The target was an LpdD-like chaperone-like domain-containing protein from unclassified candidate division NC10.

Target sequence: MQFEFDAGAGRHRVWGTAFVSQEGLAVNLVGGDVPHIGAVAISIPRPSRADARRRSATTSVFALLGHKEDELARPFAASLAQALGRTTVVVAGVHIRRAGPGDIAKVFENAGRAVETIIARVKAPSRDR

Starting minibinder sequence: MTNREITKESAEFLTEMLEALEEAREEHKGDESVKYLRVEFKAPNGNPVVVVVPKDEEVLERILKALRIAISQFKEGLQ

Backbone model:
Amino acid sequence: MQFEFDAGAGRHRVWGTAFVSQEGLAVNLVGGDVPHIGAVAISIPRPSRADARRRSATTSVFALLGHKEDELARPFAASLAQALGRTTVVVAGVHIRRAGPGDIAKVFENAGRAVETIIARVKAPSRDR
Amino acid sequence: MTNREITKESAEFLTEMLEALEEAREEHKGDESVKYLRVEFKAPNGNPVVVVVPKDEEVLERILKALRIAISQFKEGLQ
């Protein structure tokens, strides 16, 4: 299963492609003024230590020096792995030139909406098969 | 830049990361004095990337498996 997604508009828009299998979830997440690879996050689901009936995730982030995409890639991958119970790899390339705190907040909000879209698409009944 | 171009760059980047990690894992196999693997490779844009991961077999195998699956998924999407 493969699908494109986006959220937001203008320079705060995030977009990309999700690749879904029983073995895992791989996501390209791009946005801002110049899309490029800035970070990779790998999130592996596990039972929560506080409550084994709930899911948590262990997330590793590998960021290019001087890029802030790891601040976005980590919660993005962790949310998907936790919600979907699948190992998740996110390749993130979101960069806004001369970004202020308001720009960063907007991008994070849009990324959260993209996460919700991906979760909904993956959990949807497979009636189209 | 298109979703296809991004997917191709992502596959290349993860492949370089995977190969560097596998090489470092094999180089330090059985050496209990090494606690972390430090690898260096080039991103598709030519920028240097340094990755440090614990030399813990369970953690390494899960990371390597995740990378292999993601690379395969991206390449399948390129067809």

None of these binders was made or tested, so every structure and binding effect here is a prediction.

The first variant combined T7Y in binder helix 1 with A66W in helix 2. T7 had rested against target F19 and hydrogen-bonded to target N28, while A66 had only grazed target I42, T87 and V89. Predicted binding was greatly reduced, and the binder could not be placed reliably. Two bulky aromatics probably demanded more room than was available, though either alone might have been responsible.

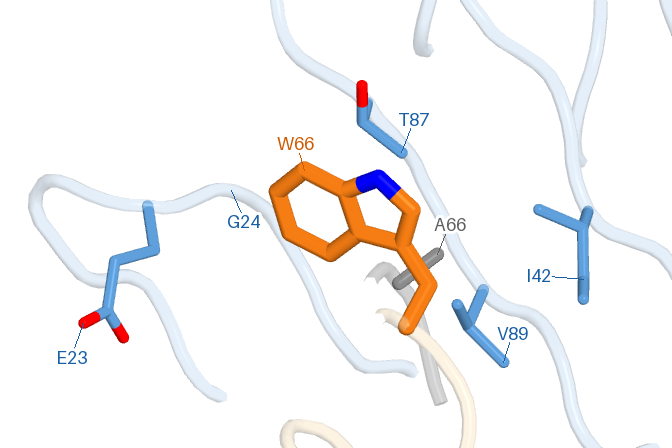
A66W near target I42, T87 and V89, with the old side chain gray, the new one orange and target residues blue. Only one of the repeated predictions is pictured each time, with dashes for its possible hydrogen bonds; some don't hold up in repeat predictions, and the text doesn't count them.

Next came I6D in helix 1 and F74N in helix 2. I6 had lain against target W15, N28 and V30, and F74 against target F19, A26, N28 and V91. The variant scored far below the starting design and gave no trustworthy bound arrangement. Both edits put small polar groups against largely nonpolar strands, which likely sacrificed hydrophobic burial.

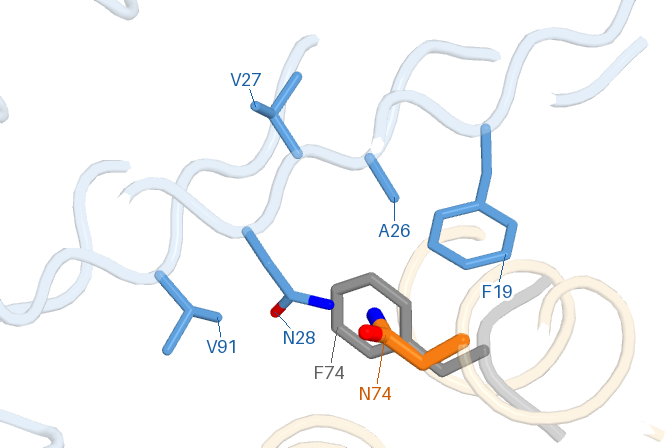
F74N near target F19, A26, N28 and V91, with the variant superimposed on the earlier design's pose.

P48L changed a strand 2 proline that skimmed target L64, and L67W changed a helix 2 leucine that sat on target I42. The pair was computed to be unfavorable. L48 made no better contact, W67 reached target F62 and V89, and binder A66 settled against target I42. The contacts did not explain the loss, though fitting a tryptophan may have carried a cost.

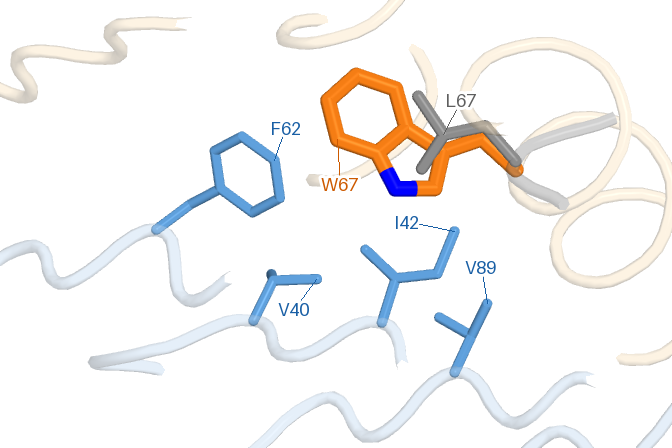
L67W among target V40, I42, F62 and V89.

Another variant introduced F13Y in helix 1 and Q73Y in helix 2. F13 had touched target I37 and V40. Q73 had touched target F19 and A26 and hydrogen-bonded to the target backbone at F19 and G24. This variant was expected to be a weaker binder. Y13 kept the same partners, while Y73 traded the backbone bonds for a bond to target S21, perhaps a poor exchange for so large a ring.

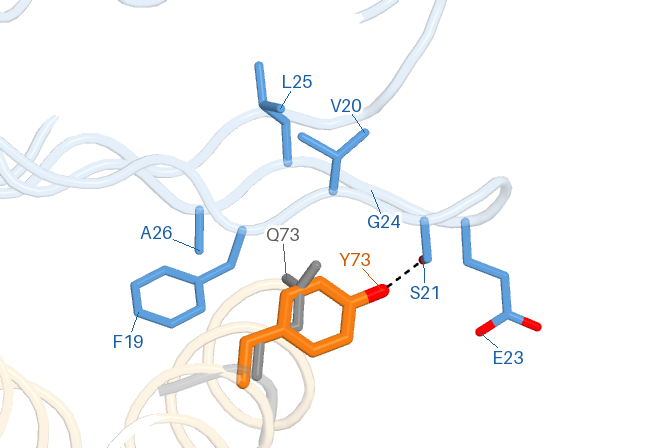
Q73Y beside target F19, S21, G24 and A26.

M17F replaced a helix 1 methionine lying on target V40 and F62, while L67M replaced the leucine on target I42. Predicted binding was improved, and both edits entered the working design. F17 engaged only target F62, M67 drew back from target I42, and binder F74 picked up target V27. Aromatic packing by F17 was a plausible source of the gain, but the edits were not separated.

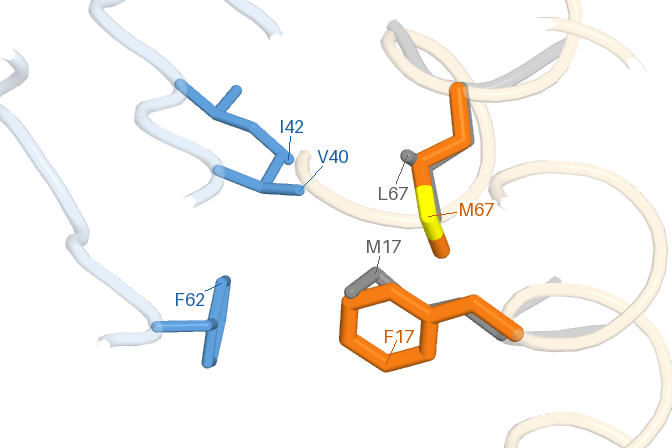
M17F and L67M facing target V40, I42 and F62.

On that background came M1Y and A70L. M1, at the binder's N-terminus, had brushed target W15 and P35, and A70 in helix 2 had sat against target V89. The calculation strongly disfavored the variant and found no dependable placement. A terminal residue can usually move aside, so crowding by the leucine seemed the likelier cause.

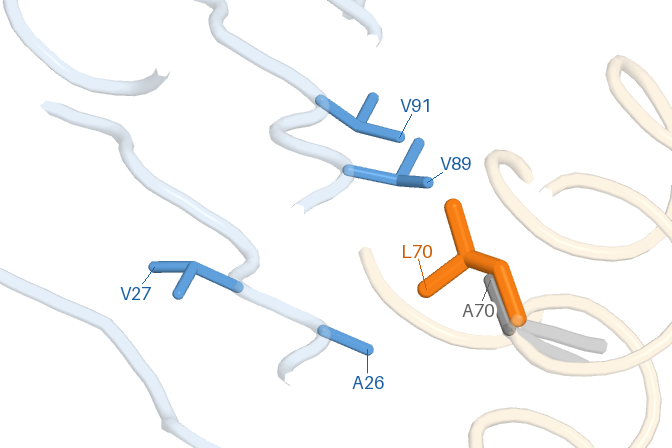
A70L near target A26, V89 and V91.

T7V was paired with V53Y in strand 2. T7 had contacted target F19 and hydrogen-bonded to target N28, and V53 had touched target F62. The result scored below the working design. V7 kept the nonpolar contact but had no hydroxyl to bond with, while Y53 added a hydrogen bond to target S60. Binder N3 also switched a bond from target E4 to the backbone of target G16. Depriving target N28 of a partner may have outweighed the additions.

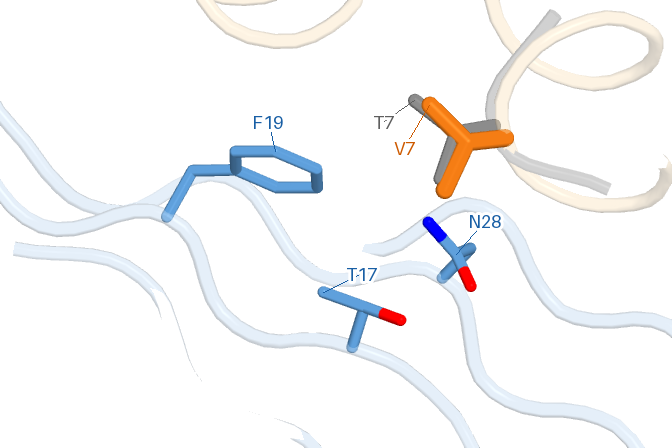
T7V beside target T17, F19 and N28.

Two helix 1 edits followed, F13K and F17Y. In the working design, F13 covered target I37, V40 and L64, and F17 met target F62. Predicted binding was reduced. K13 retained only target I37, although Y17 reached both V40 and F62 on the target. A flexible, charged lysine was probably a poor cover for this hydrophobic patch, though the tyrosine hydroxyl could also have mattered.

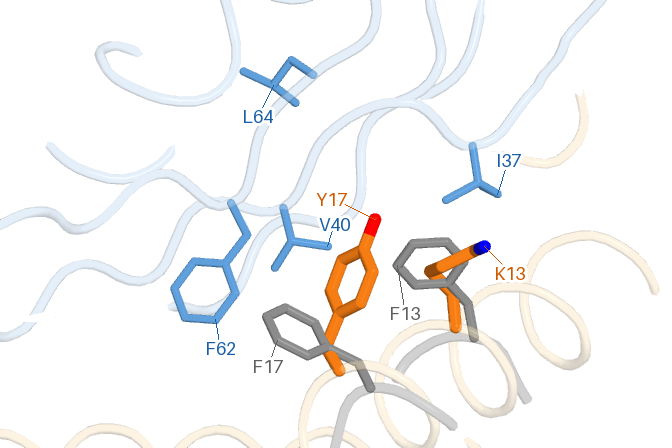
F13K and F17Y against target I37, V40, F62 and L64.

The next variant carried N3Q and Q73L. N3, early in helix 1, had touched target E4 and W15 and hydrogen-bonded to target E4 and T17. Q73 had contacted target A26 and bonded to target S21 and the backbone of target F19 and G24. The calculation favored this pair, which became part of the working design. Q3 bonded to target T17 and the G16 backbone, and L73 nestled against target F19, L25 and A26. The longer amide's reach, the leucine's hydrophobic burial or both apparently repaid the lost hydrogen bonds.

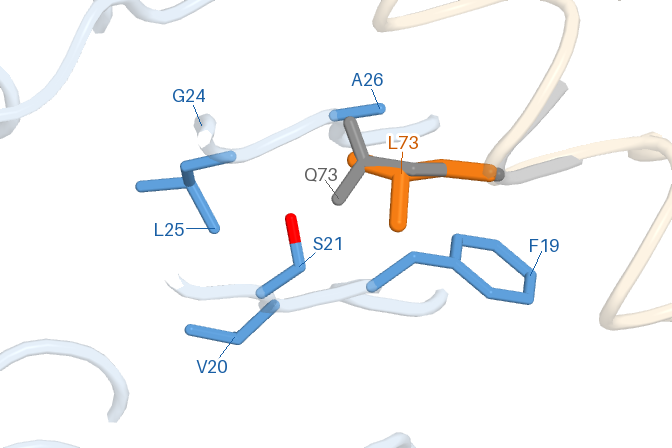
Q73L alongside target F19, S21, G24, L25 and A26.

V49I, at a strand 2 valine touching target L64, was combined with A70L, at the alanine facing target V89. This was expected to be a much weaker binder. I49 kept only a glancing contact, L70 met target A26 and V89, and binder L73 came off target F19. The larger residue at 70 may have propped helix 2 away from the sheet.

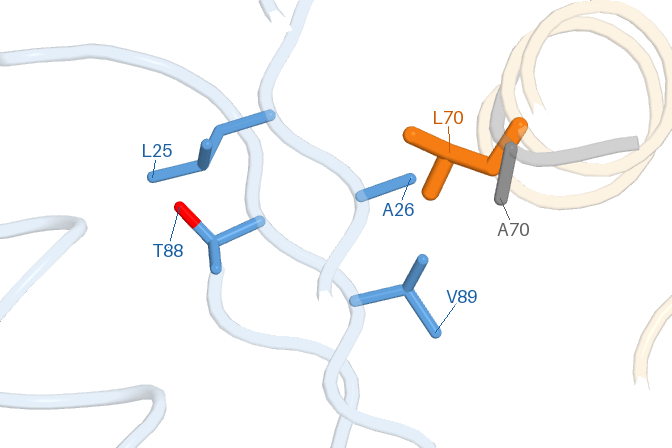
A70L next to target L25, A26, T88 and V89.

E9Q altered a helix 1 glutamate lying along target I37, and F74H altered the ring seated among target F19, A26, V27, N28 and V91. Together they were computed to be unfavorable. Q9 loosened its contact, and H74 hydrogen-bonded to target N28 but lost target A26, V27 and V91. Binder L73 also lost target L25. As with F74N, a more polar residue seemed unable to replace phenylalanine's packing.

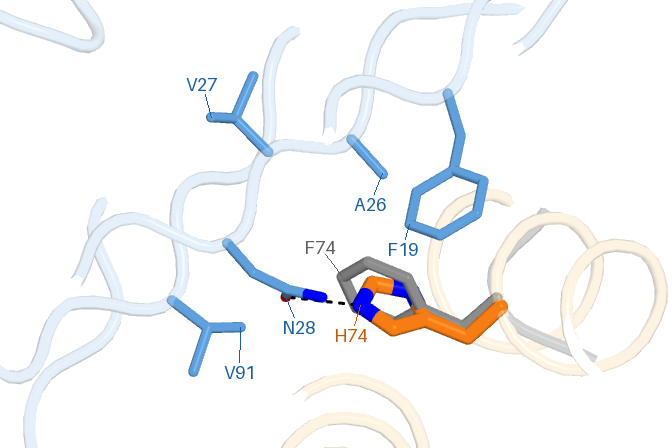
F74H among target F19, A26, V27, N28 and V91.

L14S shortened a helix 1 leucine that met target V40 and V91, while R62K swapped a helix 2 arginine resting on target I44. Predicted binding was essentially unchanged, and neither edit was kept. K62 held the same contact, but S14 hardly reached target V91. Binder F13 spread onto target G38, A39 and V91, which may have offset this and losses elsewhere.

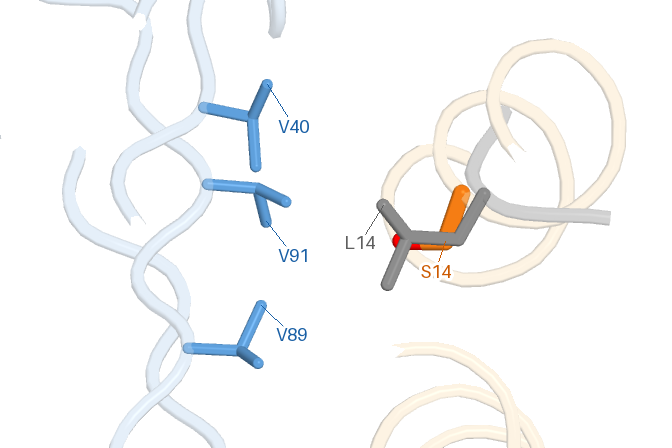
L14S opposite target V40, V89 and V91.

I6V was then tried with F13Y. I6 had touched target W15, N28 and V30, and F13 target I37, V40 and L64. The variant scored about level with the working design, which stayed in place. V6 kept its partners, Y13 lost target L64, and target N28 lost its bond to binder S10 and its contact with binder F74. The apparent tolerance of Y13 hinted that Q73Y had been the costlier half of the earlier tyrosine pair.

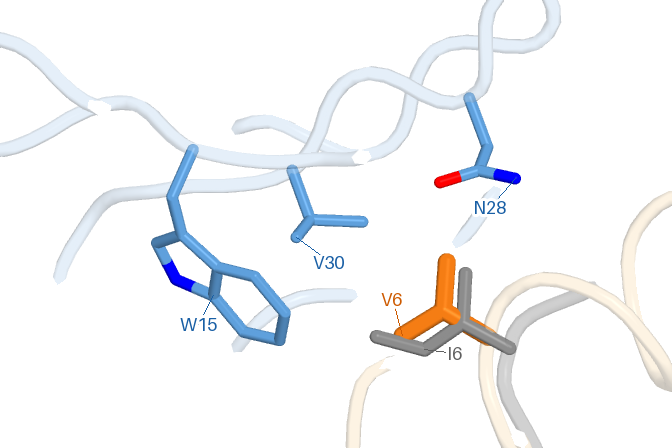
I6V against target W15, N28 and V30.

Within helix 2, I63V changed an isoleucine touching target F62, and A70L again changed the alanine on target V89. Predicted binding was sharply reduced. V63 only grazed target I42, L70 gained no new partner, and binder E9 left target I37. Every variant containing A70L had fared badly, each with a different companion edit, strongly suggesting that leucine was too large here.

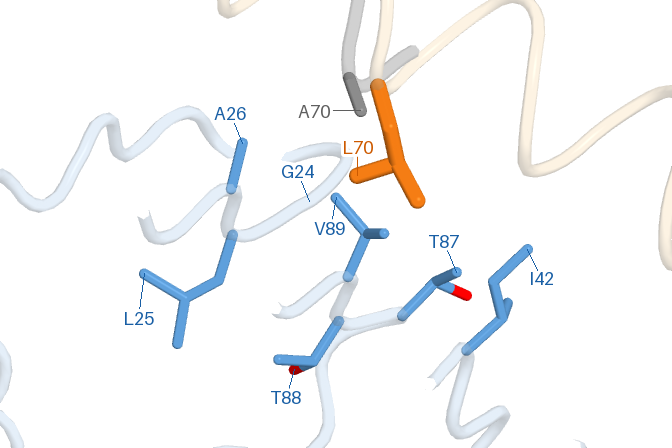
A70L near target A26, I42, T87 and V89.

S10N in helix 1 came with V51I in strand 2. S10 had hydrogen-bonded to target N28 and touched target V91, and V51 had met target F62. This variant was expected to be a stronger binder and became the working design. N10 kept both interactions and added target I37, while I51 extended to target L64. Either modest enlargement may have filled spare room, even though binder E9 lost target I37 and binder F74 lost target V27.

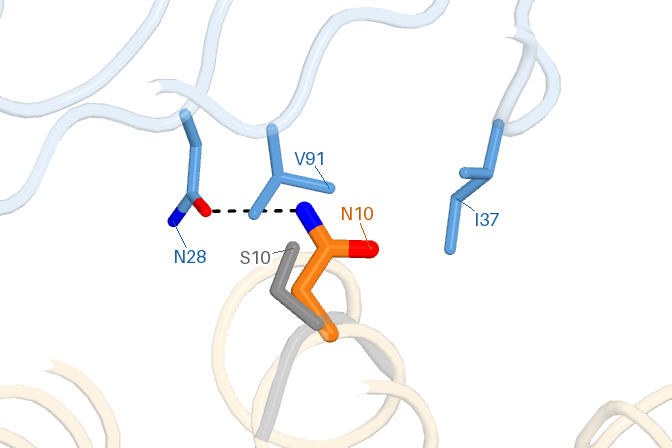
S10N beside target N28, I37 and V91.

N10S and L73Q restored two starting residues. N10 had bonded to target N28 and touched target I37 and V91, and L73 had covered target F19, L25 and A26. The variant scored far below the working design. S10 kept only target V91, while Q73 recovered its hydrogen bonds to target S21 and the nearby backbone. Such bonds may earn little because they replace bonds to water, although the loss at position 10 could have mattered as much.

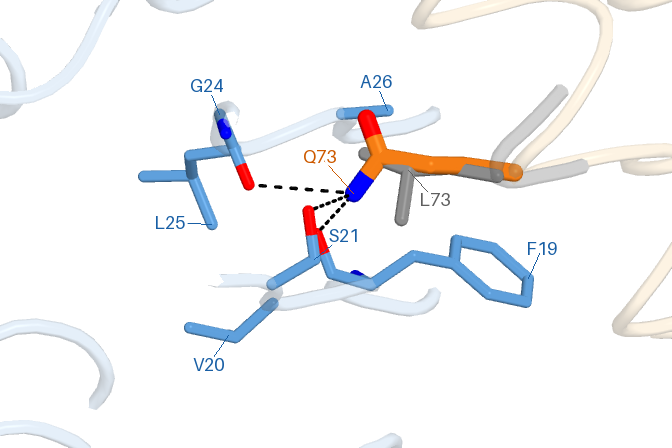
L73Q alongside target F19, S21, G24, L25 and A26.

V52N and I63L both lay near target F62, which strand 2's V52 had skimmed and I63 had contacted fully. The effect was computed to be roughly neutral, and the edits were not carried forward. N52 remained marginal, and L63 touched target I42 as well as F62. Leucine and isoleucine seemed to supply similar hydrophobic bulk here.

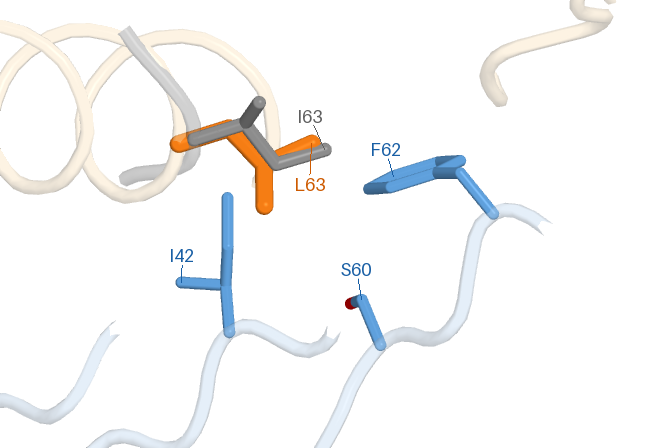
I63L near target I42, S60 and F62.

F13V and L14R changed neighbors in helix 1. F13 had lain over target I37, V40 and L64, and L14 over target V40 and V91. The pair was heavily disfavored by the calculation, with no reliable bound structure. Since serine had been tolerated at 14, the likely trouble was burying arginine's charge, removing the ring that had seemed to compensate, or both.

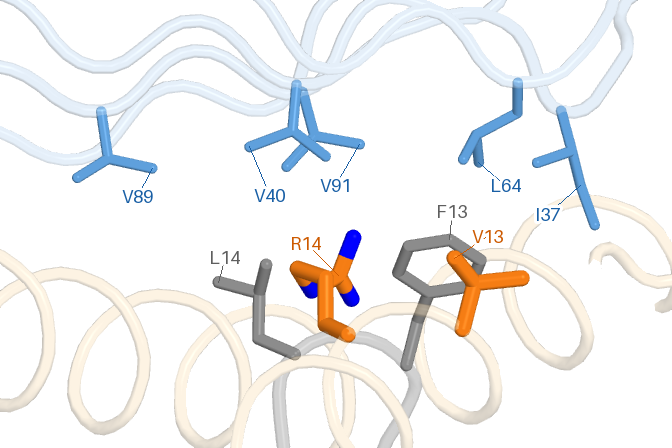
L14R and F13V near target I37, V40, L64 and V91.

The best design overall was the one reached with S10N and V51I, which also carried N3Q, M17F, L67M and Q73L. It was expected to be a far stronger binder than the starting design, and its interface was predicted with confidence.

Final sequence: MTQREITKENAEFLTEFLEALEEAREEHKGDESVKYLRVEFKAPNGNPVVIVVPKDEEVLERILKAMRIAISLFKEGLQ

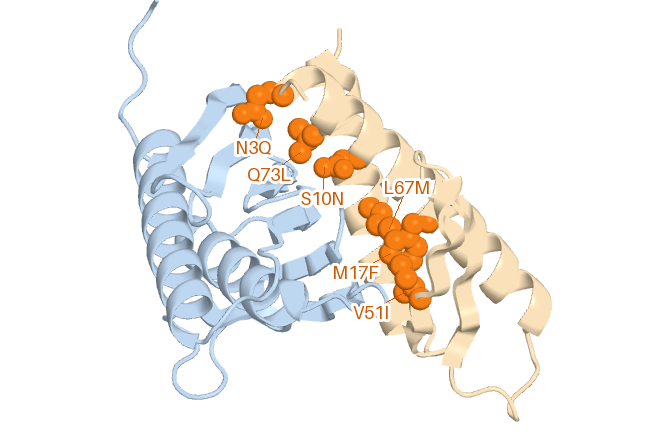
The whole final complex, with the target pale blue, the binder pale orange and side chains that differ from the start as orange spheres.

Against this target, the predictions favored hydrophobic coverage of the strands with a few well-placed polar groups. On helix 1, that meant Q3 bonding to target G16 and T17, T7 and N10 bonding to target N28, and a branched nonpolar residue at 6. Farther along, they favored an aromatic at 13 over target I37 and V40, with binder F17, I51 and an aliphatic residue at 63 around target F62. On helix 2, they favored small A70 against target V89, and L73 and F74 over target F19 and A26.

The calculation disfavored variants with extra bulk at binder position 70, large aromatics at 7, 66, 67 or 73, charges at 6, 13 or 14, polar replacements for F74, or valine in place of T7. Because edits always came in pairs, each preference was an inference, and keeping position 70 small had the most support.